# Designing a minibinder against a PadR regulator domain

The site on this PadR transcription regulator N-terminal domain-containing protein posed a problem of mixed chemistry. A binder had to cover aromatic and aliphatic side chains while also accommodating polar groups, exposed backbone and positive charges.

Target sequence: MGTKADVWQGTLALMILRTLDALGPQHGYGIARRIEQTSGDRLSVNYGTLHPALLKLEQEGAISSEWGQSENGRRAKFYTLTRRGRTEMARASREWAEATAIMARFLGEGGGA

The starting design, an 87-residue helical minibinder: DEDETEDFFDPNDPEEIREELEEMRESMRGYRRFLRRIRRKLAKGSSSSRKARRVAIKEYRSLREEYLILIRNFRKVLRLYRKAKAR

The two are predicted to dock like this:
Amino acid sequence: MGTKADVWQGTLALMILRTLDALGPQHGYGIARRIEQTSGDRLSVNYGTLHPALLKLEQEGAISSEWGQSENGRRAKFYTLTRRGRTEMARASREWAEATAIMARFLGEGGGA
Amino acid sequence: DEDETEDFFDPNDPEEIREELEEMRESMRGYRRFLRRIRRKLAKGSSSSRKARRVAIKEYRSLREEYLILIRNFRKVLRLYRKAKAR
Repeated sequence: MGTKADVWQGTLALMILRTLDALGPQHGYGIARRIEQTSGDRLSVNYGTLHPALLKLEQEGAISSEWGQSENGRRAKFYTLTRRGRTEMARASREWAEATAIMARFLGEGGGA
Repeated sequence: DEDETEDFFDPNDPEEIREELEEMRESMRGYRRFLRRIRRKLAKGSSSSRKARRVAIKEYRSLREEYLILIRNFRKVLRLYRKAKAR
């Protein structure tokens, strides 16, 4: 749990974008469950970790939201990938591998090879 | 504000709120550990390239922003917990 969370905190945004691209409009809990399923339980996704990422993406214009009603009648915010979000997803996908490799080496530098 | 829990937990069920608070506490510990690790590597000076240091600084700032938002949201959820317990 902690090791998985420590390594991949910076990739959650990309996974949110990919999930919305695949599913279309979706509420936060649904996004969280899909990410956990596709990660094989390597990522812990909850309100505390997902909600800040959603807020940041919305602030940046990569996703938009509107309030609606879940299948159980509970009030839920539904997120949609914007055109800017699709552009950002494509760019981030290309850059993710390089940035991840750099950070892994940077953080491992002092402990050895 | 309180209505922005979305579908993650029921704001009228104190047990669901408490479980979320515990998960948020764990997440806050993870953020602090990771931020501290990056900060320590940056402070050591290093054999790291200039590009690697720039990437690390950018990641540090991004993660710190997320951490500060998490703290703010924790305080909101804690208020919801206290309200639900008072019923």

All structures and effects described here came from computation, not from experiment. Each variant was compared with the working design, the best one up to that point. Mutations always refer to the binder.

## The binder's second and third helices and nearby loop

F74Y added a hydroxyl to a third-helix residue that had no steady target contact. Predicted binding was essentially unchanged, and the mutation was set aside. The tyrosine found no steady partner either, which probably explains the indifference.

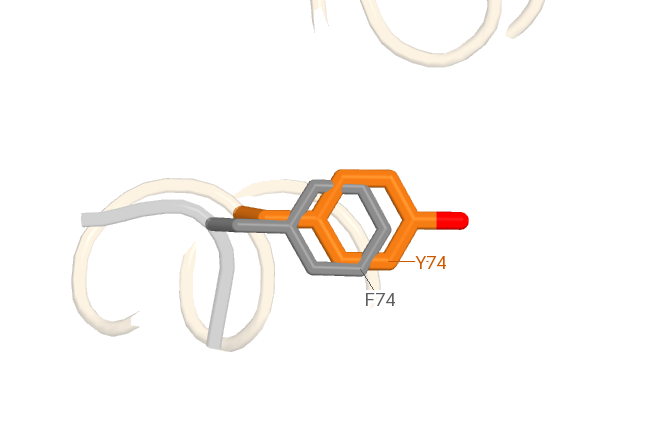
F74Y, with no target residue close enough to draw; close-ups show old side chains in gray, new ones in orange and target residues in blue. Each close-up shows one of several predicted models, with close polar atoms joined by dashes; the text counts only contacts that most of the models share.

M24L replaced a second-helix methionine lying against target Y47 and G48. It was predicted to diminish binding sharply, and no reliable complex emerged. Both residues are hydrophobic, so shape may have mattered: an unbranched, flexible chain can fit where a branched one cannot.

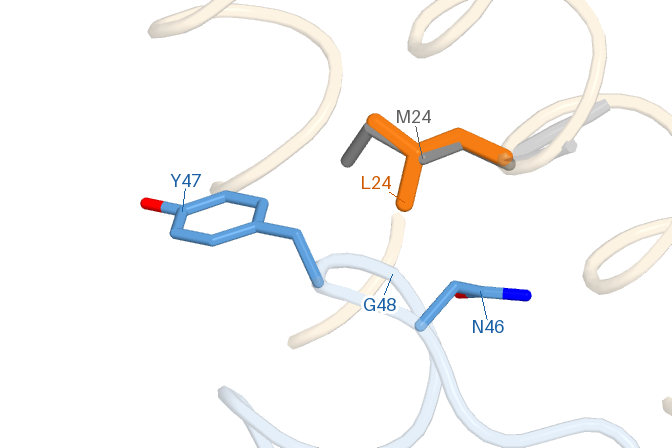
M24L, superposed beside target N46, Y47 and G48.

D10S/L63A changed a loop aspartate that grazed target R74 and a third-helix leucine that grazed target Q9 and G10. Predicted binding fell steeply, and the binder's placement became uncertain. Such faint contacts did not explain the loss, though either residue might have supported the binder's own fold.

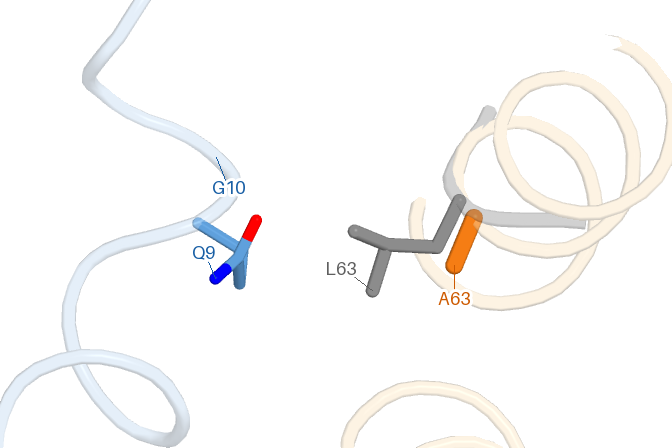
L63A, superposed beside target Q9 and G10.

E6Y/R37M/A56N/V77H touched all three helices. Binder E6 had contacted target K77 and hydrogen-bonded to Y79, and binder R37 had bonded to the backbone of target L107. Binder A56 had rested on target M103 and F106, and binder V77 on target Y47. The set was predicted to diminish binding greatly, leaving no dependable docking. Lost hydrogen bonds or polar groups on greasy surfaces could have been responsible.

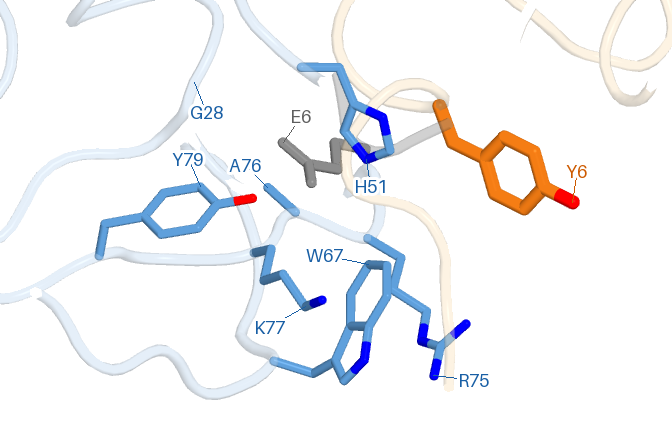
E6Y, superposed near target W67, K77 and Y79.

F34E put a carboxylate where a second-helix ring had covered target L107. Predicted binding diminished, and the complex could not be modelled with confidence. The likely cost was the lost hydrophobic contact, perhaps compounded by repulsion from nearby target D6.

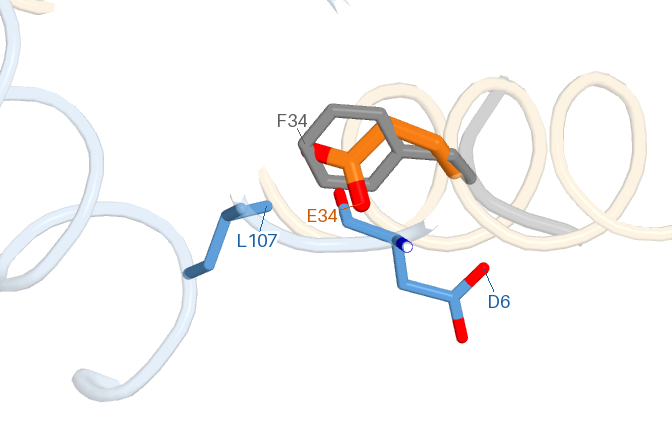
F34E, superposed beside target D6 and L107.

## The surface around target H51 and Q9

N73V removed a third-helix amide that hydrogen-bonded to target H51. It left predicted binding about level and was not kept. The valine lay against target Y47 and H51, while binder E4 gained hydrogen bonds to target H51 and Y79. These contacts may have offset the lost bond.

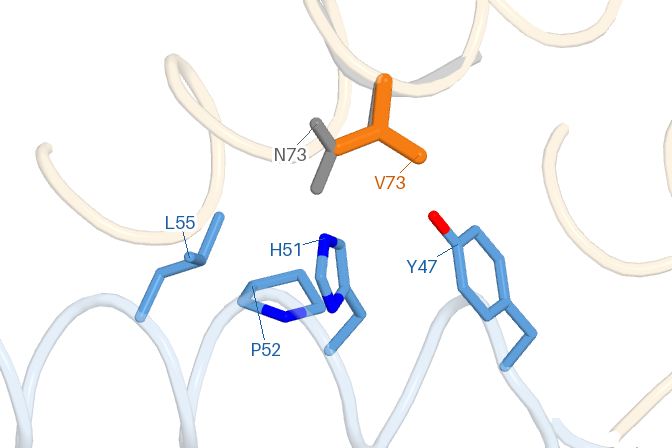
N73V near target Y47, H51, P52 and L55.

S27R/E66K introduced two long cations. Binder S27 had only brushed target T49, and binder E66 had brushed target Q9, P52 and K56. A large drop in binding was predicted, with no trustworthy arrangement of the chains. The arginine may have been too bulky, or the lysine repelled by target K56.

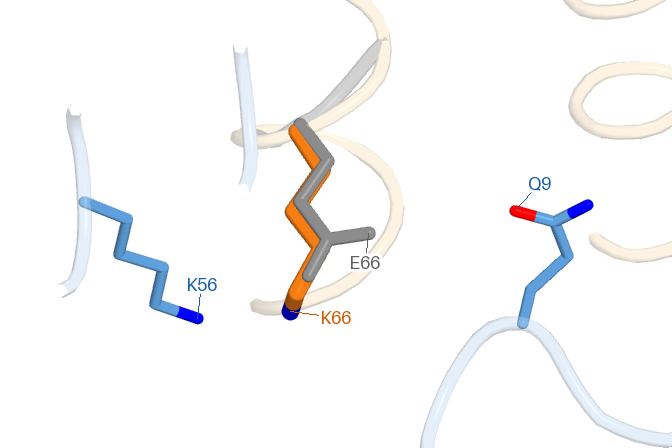
E66K, superposed beside target Q9 and K56.

## The two ends of the interface and the middle

D7N/F34K/A56L/E66M altered a first-helix aspartate that hydrogen-bonded to target H27 and the backbone of Y29. It also changed the ring on target L107, the alanine on target M103 and F106, and the glutamate near target Q9. The combination was predicted to diminish binding, and its docking was unresolved. Another charge at position 34 fitted the F34E result, although the other mutations could have contributed.

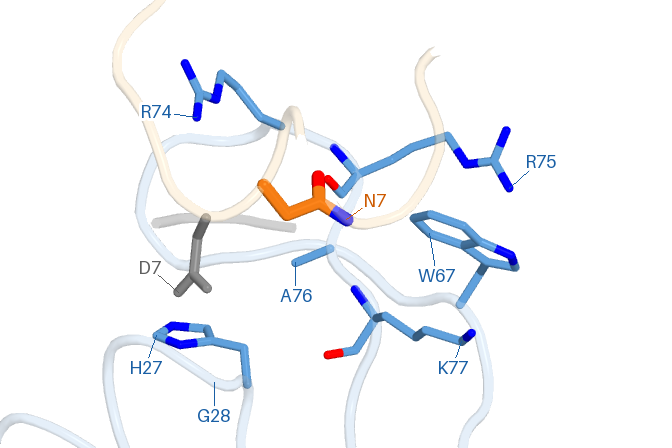
D7N near target H27, G28, R75 and A76.

F34A/I69V shortened the side chains covering target L107 and P52, respectively. Predicted binding diminished markedly, and no convincing complex formed in the model. No charge was added, which suggested that losing hydrophobic bulk was costly in itself, at one or both positions.

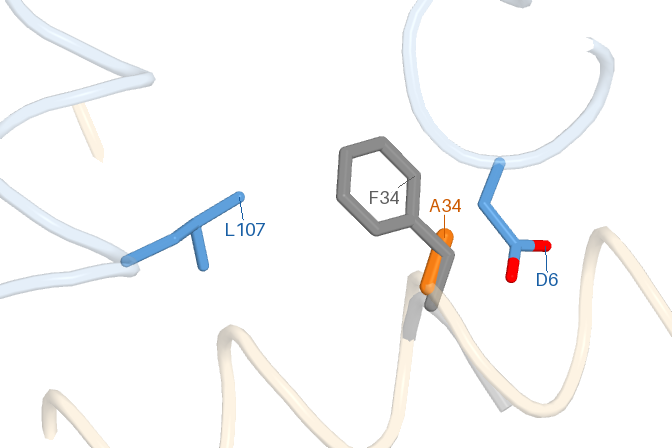
F34A, superposed beside target D6 and L107.

D10E/E23Y/M24Y/L42Y lengthened the aspartate near target R74 and installed three tyrosines. These replaced a glutamate hydrogen-bonded to target N46, the methionine on target Y47 and G48, and a leucine on target F106. The variant was predicted to diminish binding severely and had no reliable placement. Crowding was plausible, especially as position 24 had not accepted leucine either.

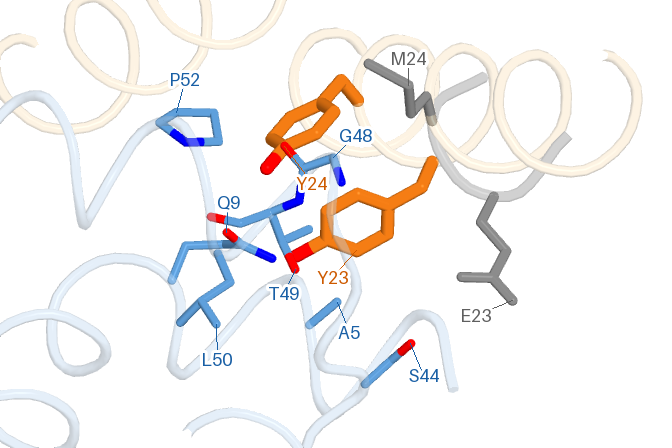
E23Y and M24Y, superposed near target S44, G48, T49 and P52.

E6G/E20N removed two glutamates, the first contacting target K77 and Y79, the second hydrogen-bonded to the backbone of target Y47 and G48. Binding was predicted to stay much the same, so the starting design remained the working design. Both replacements made only glancing contact, while binder E4 gained a bond to target H51. The original bonds seemed dispensable, perhaps because water competes well for exposed polar groups.

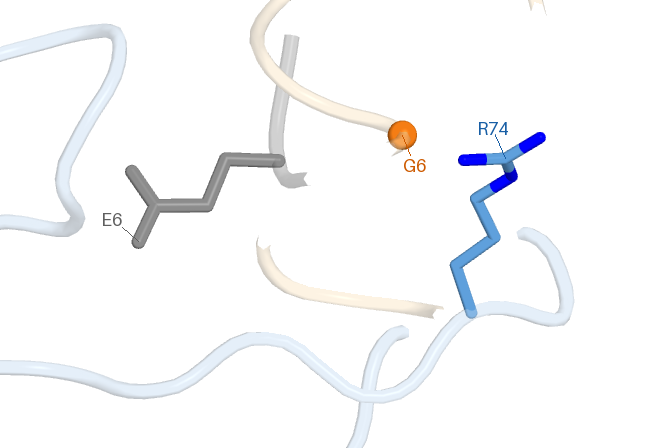
E6G beside target R74, with the old binder superposed.

## The third helix against the target's helices

E59W exchanged a glutamate resting on target M103 for a large aromatic residue. It was predicted to boost binding, and this variant became the working design. The tryptophan kept the contact with target M103 and also reached W8, A99 and T100. An indole probably suited this largely nonpolar patch better than a carboxylate, burying more surface without stranding a charge.

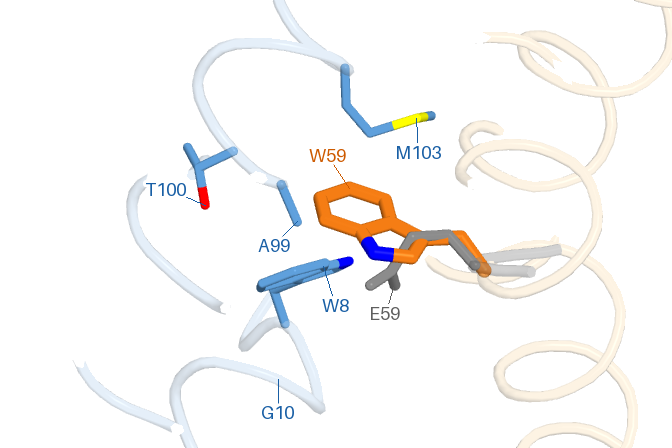
E59W among target W8, A99, T100 and M103.

P11L/N73Y replaced a loop proline that skimmed target R74 and the asparagine, which by then hydrogen-bonded to target Y47 and H51. The pair was predicted to boost binding substantially and was carried forward. Binder Y73 spread across target Y47, G48, H51 and P52 while keeping a hydrogen bond to H51, whereas binder L11 had no steady contact. Tyrosine offered both packing and a polar group, where valine had offered packing alone. That made it the likelier cause, but the mutations were never separated, and L11 may have reshaped the loop.

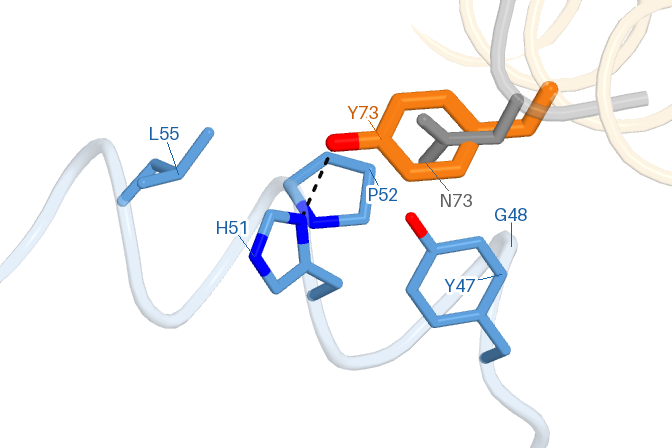
N73Y among target Y47, G48, H51 and P52.

## The first helix and the polar rim

T5L/D7E/W59R/Y73N changed a threonine on target Y47 and the aspartate bonded to target H27 and the backbone of G28 and Y29. It also removed the tryptophan on target W96, A99, T100 and M103 and the tyrosine over target H51. Predicted binding diminished drastically, with no credible docking. Losing both aromatic contacts was a likely reason, and the longer glutamate may also have misplaced its carboxylate.

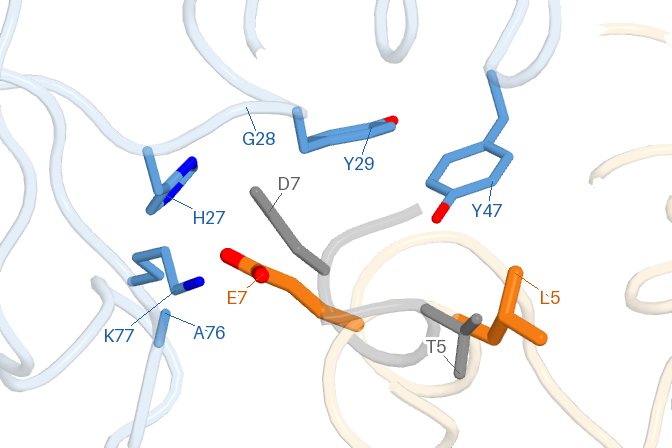
D7E and T5L near target H27, G28, Y29 and Y47.

F8L/A52S replaced a first-helix ring nestled among target G28, Y29, Y47 and L50, and a third-helix alanine just reaching target I102 and F106. This was predicted to diminish binding strongly. Binder S52 remained as marginal as the alanine, but binder L8 touched only target Y47 and H51, and binder E4 lost its contacts with target H51 and K77. The leucine probably failed to fill the ring's pocket, letting the first helix shift.

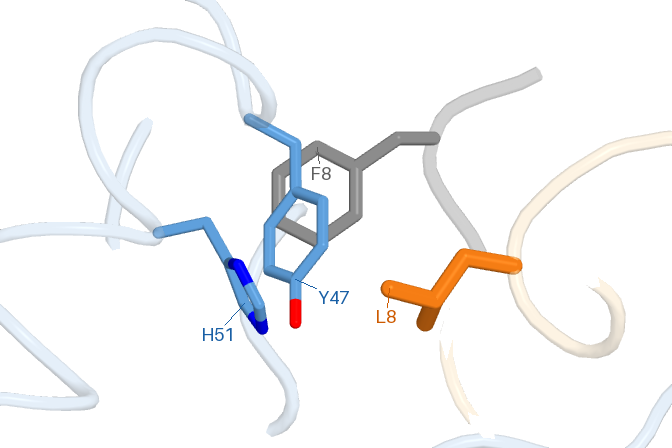
F8L beside target Y47 and H51, with the old binder superposed.

T5M/E23K/E66Q/K83R changed the threonine on target Y47 and a glutamate that contacted target N46 near the like-charged target E36. It also replaced a glutamate bonded to target Q9 and lying against W8, and a lysine with no steady contact. Together these were predicted to boost binding, and all were kept. Binder M5 stayed on target Y47, Q66 only grazed target Q9, and R83 still had no steady partner. Binder K23 retained a backbone hydrogen bond with target N46 but traded one like-charged neighbor for another, target R33. The contacts gave no clear explanation for the gain.

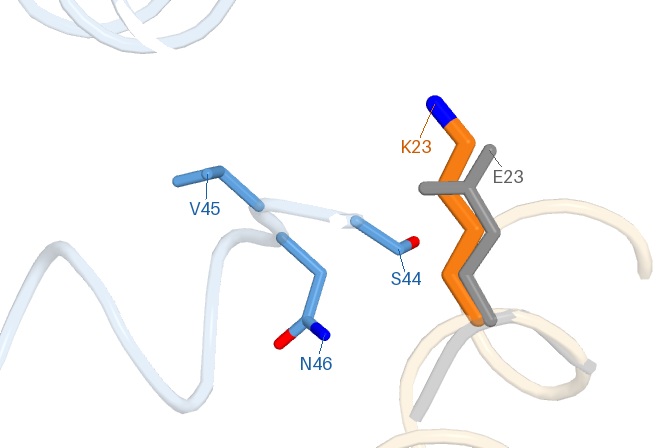
E23K beside target S44, V45 and N46.

## The assembled interface

The best design carried T5M/P11L/E23K/E59W/E66Q/N73Y/K83R. It was predicted to bind far better than the starting design, with a confidently modelled interface.

Final sequence: DEDEMEDFFDLNDPEEIREELEKMRESMRGYRRFLRRIRRKLAKGSSSSRKARRVAIKWYRSLREQYLILIRYFRKVLRLYRRAKAR

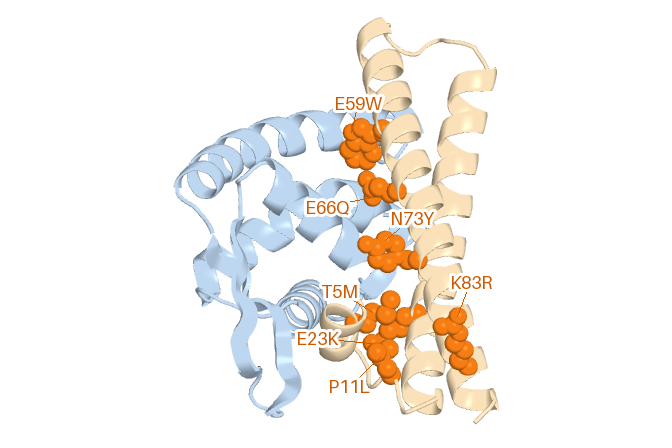
The final complex, with the target in pale blue, the binder in pale orange and side chains that differ from the start as orange spheres.

The predictions favored broad aromatic coverage of this target. The clearest case was tryptophan at binder position 59, on target W96, A99, T100 and M103. They also favored methionine at 24 against target Y47 and phenylalanine at 34 on target L107. Combined mutations supported tyrosine at 73 across target Y47, G48, H51 and P52, and phenylalanine at 8 between target Y29, Y47 and L50. Aspartate at 7, bonded to target H27 and nearby backbone, and alanine at 56, on target M103 and F106, looked worth keeping, though neither was tested alone.

The computed results argued against charges or small residues on these hydrophobic patches, and against branching or rings at binder position 24. Binder positions 6, 20 and 74 appeared more forgiving, but sparse target contact did not always make a position safe to change.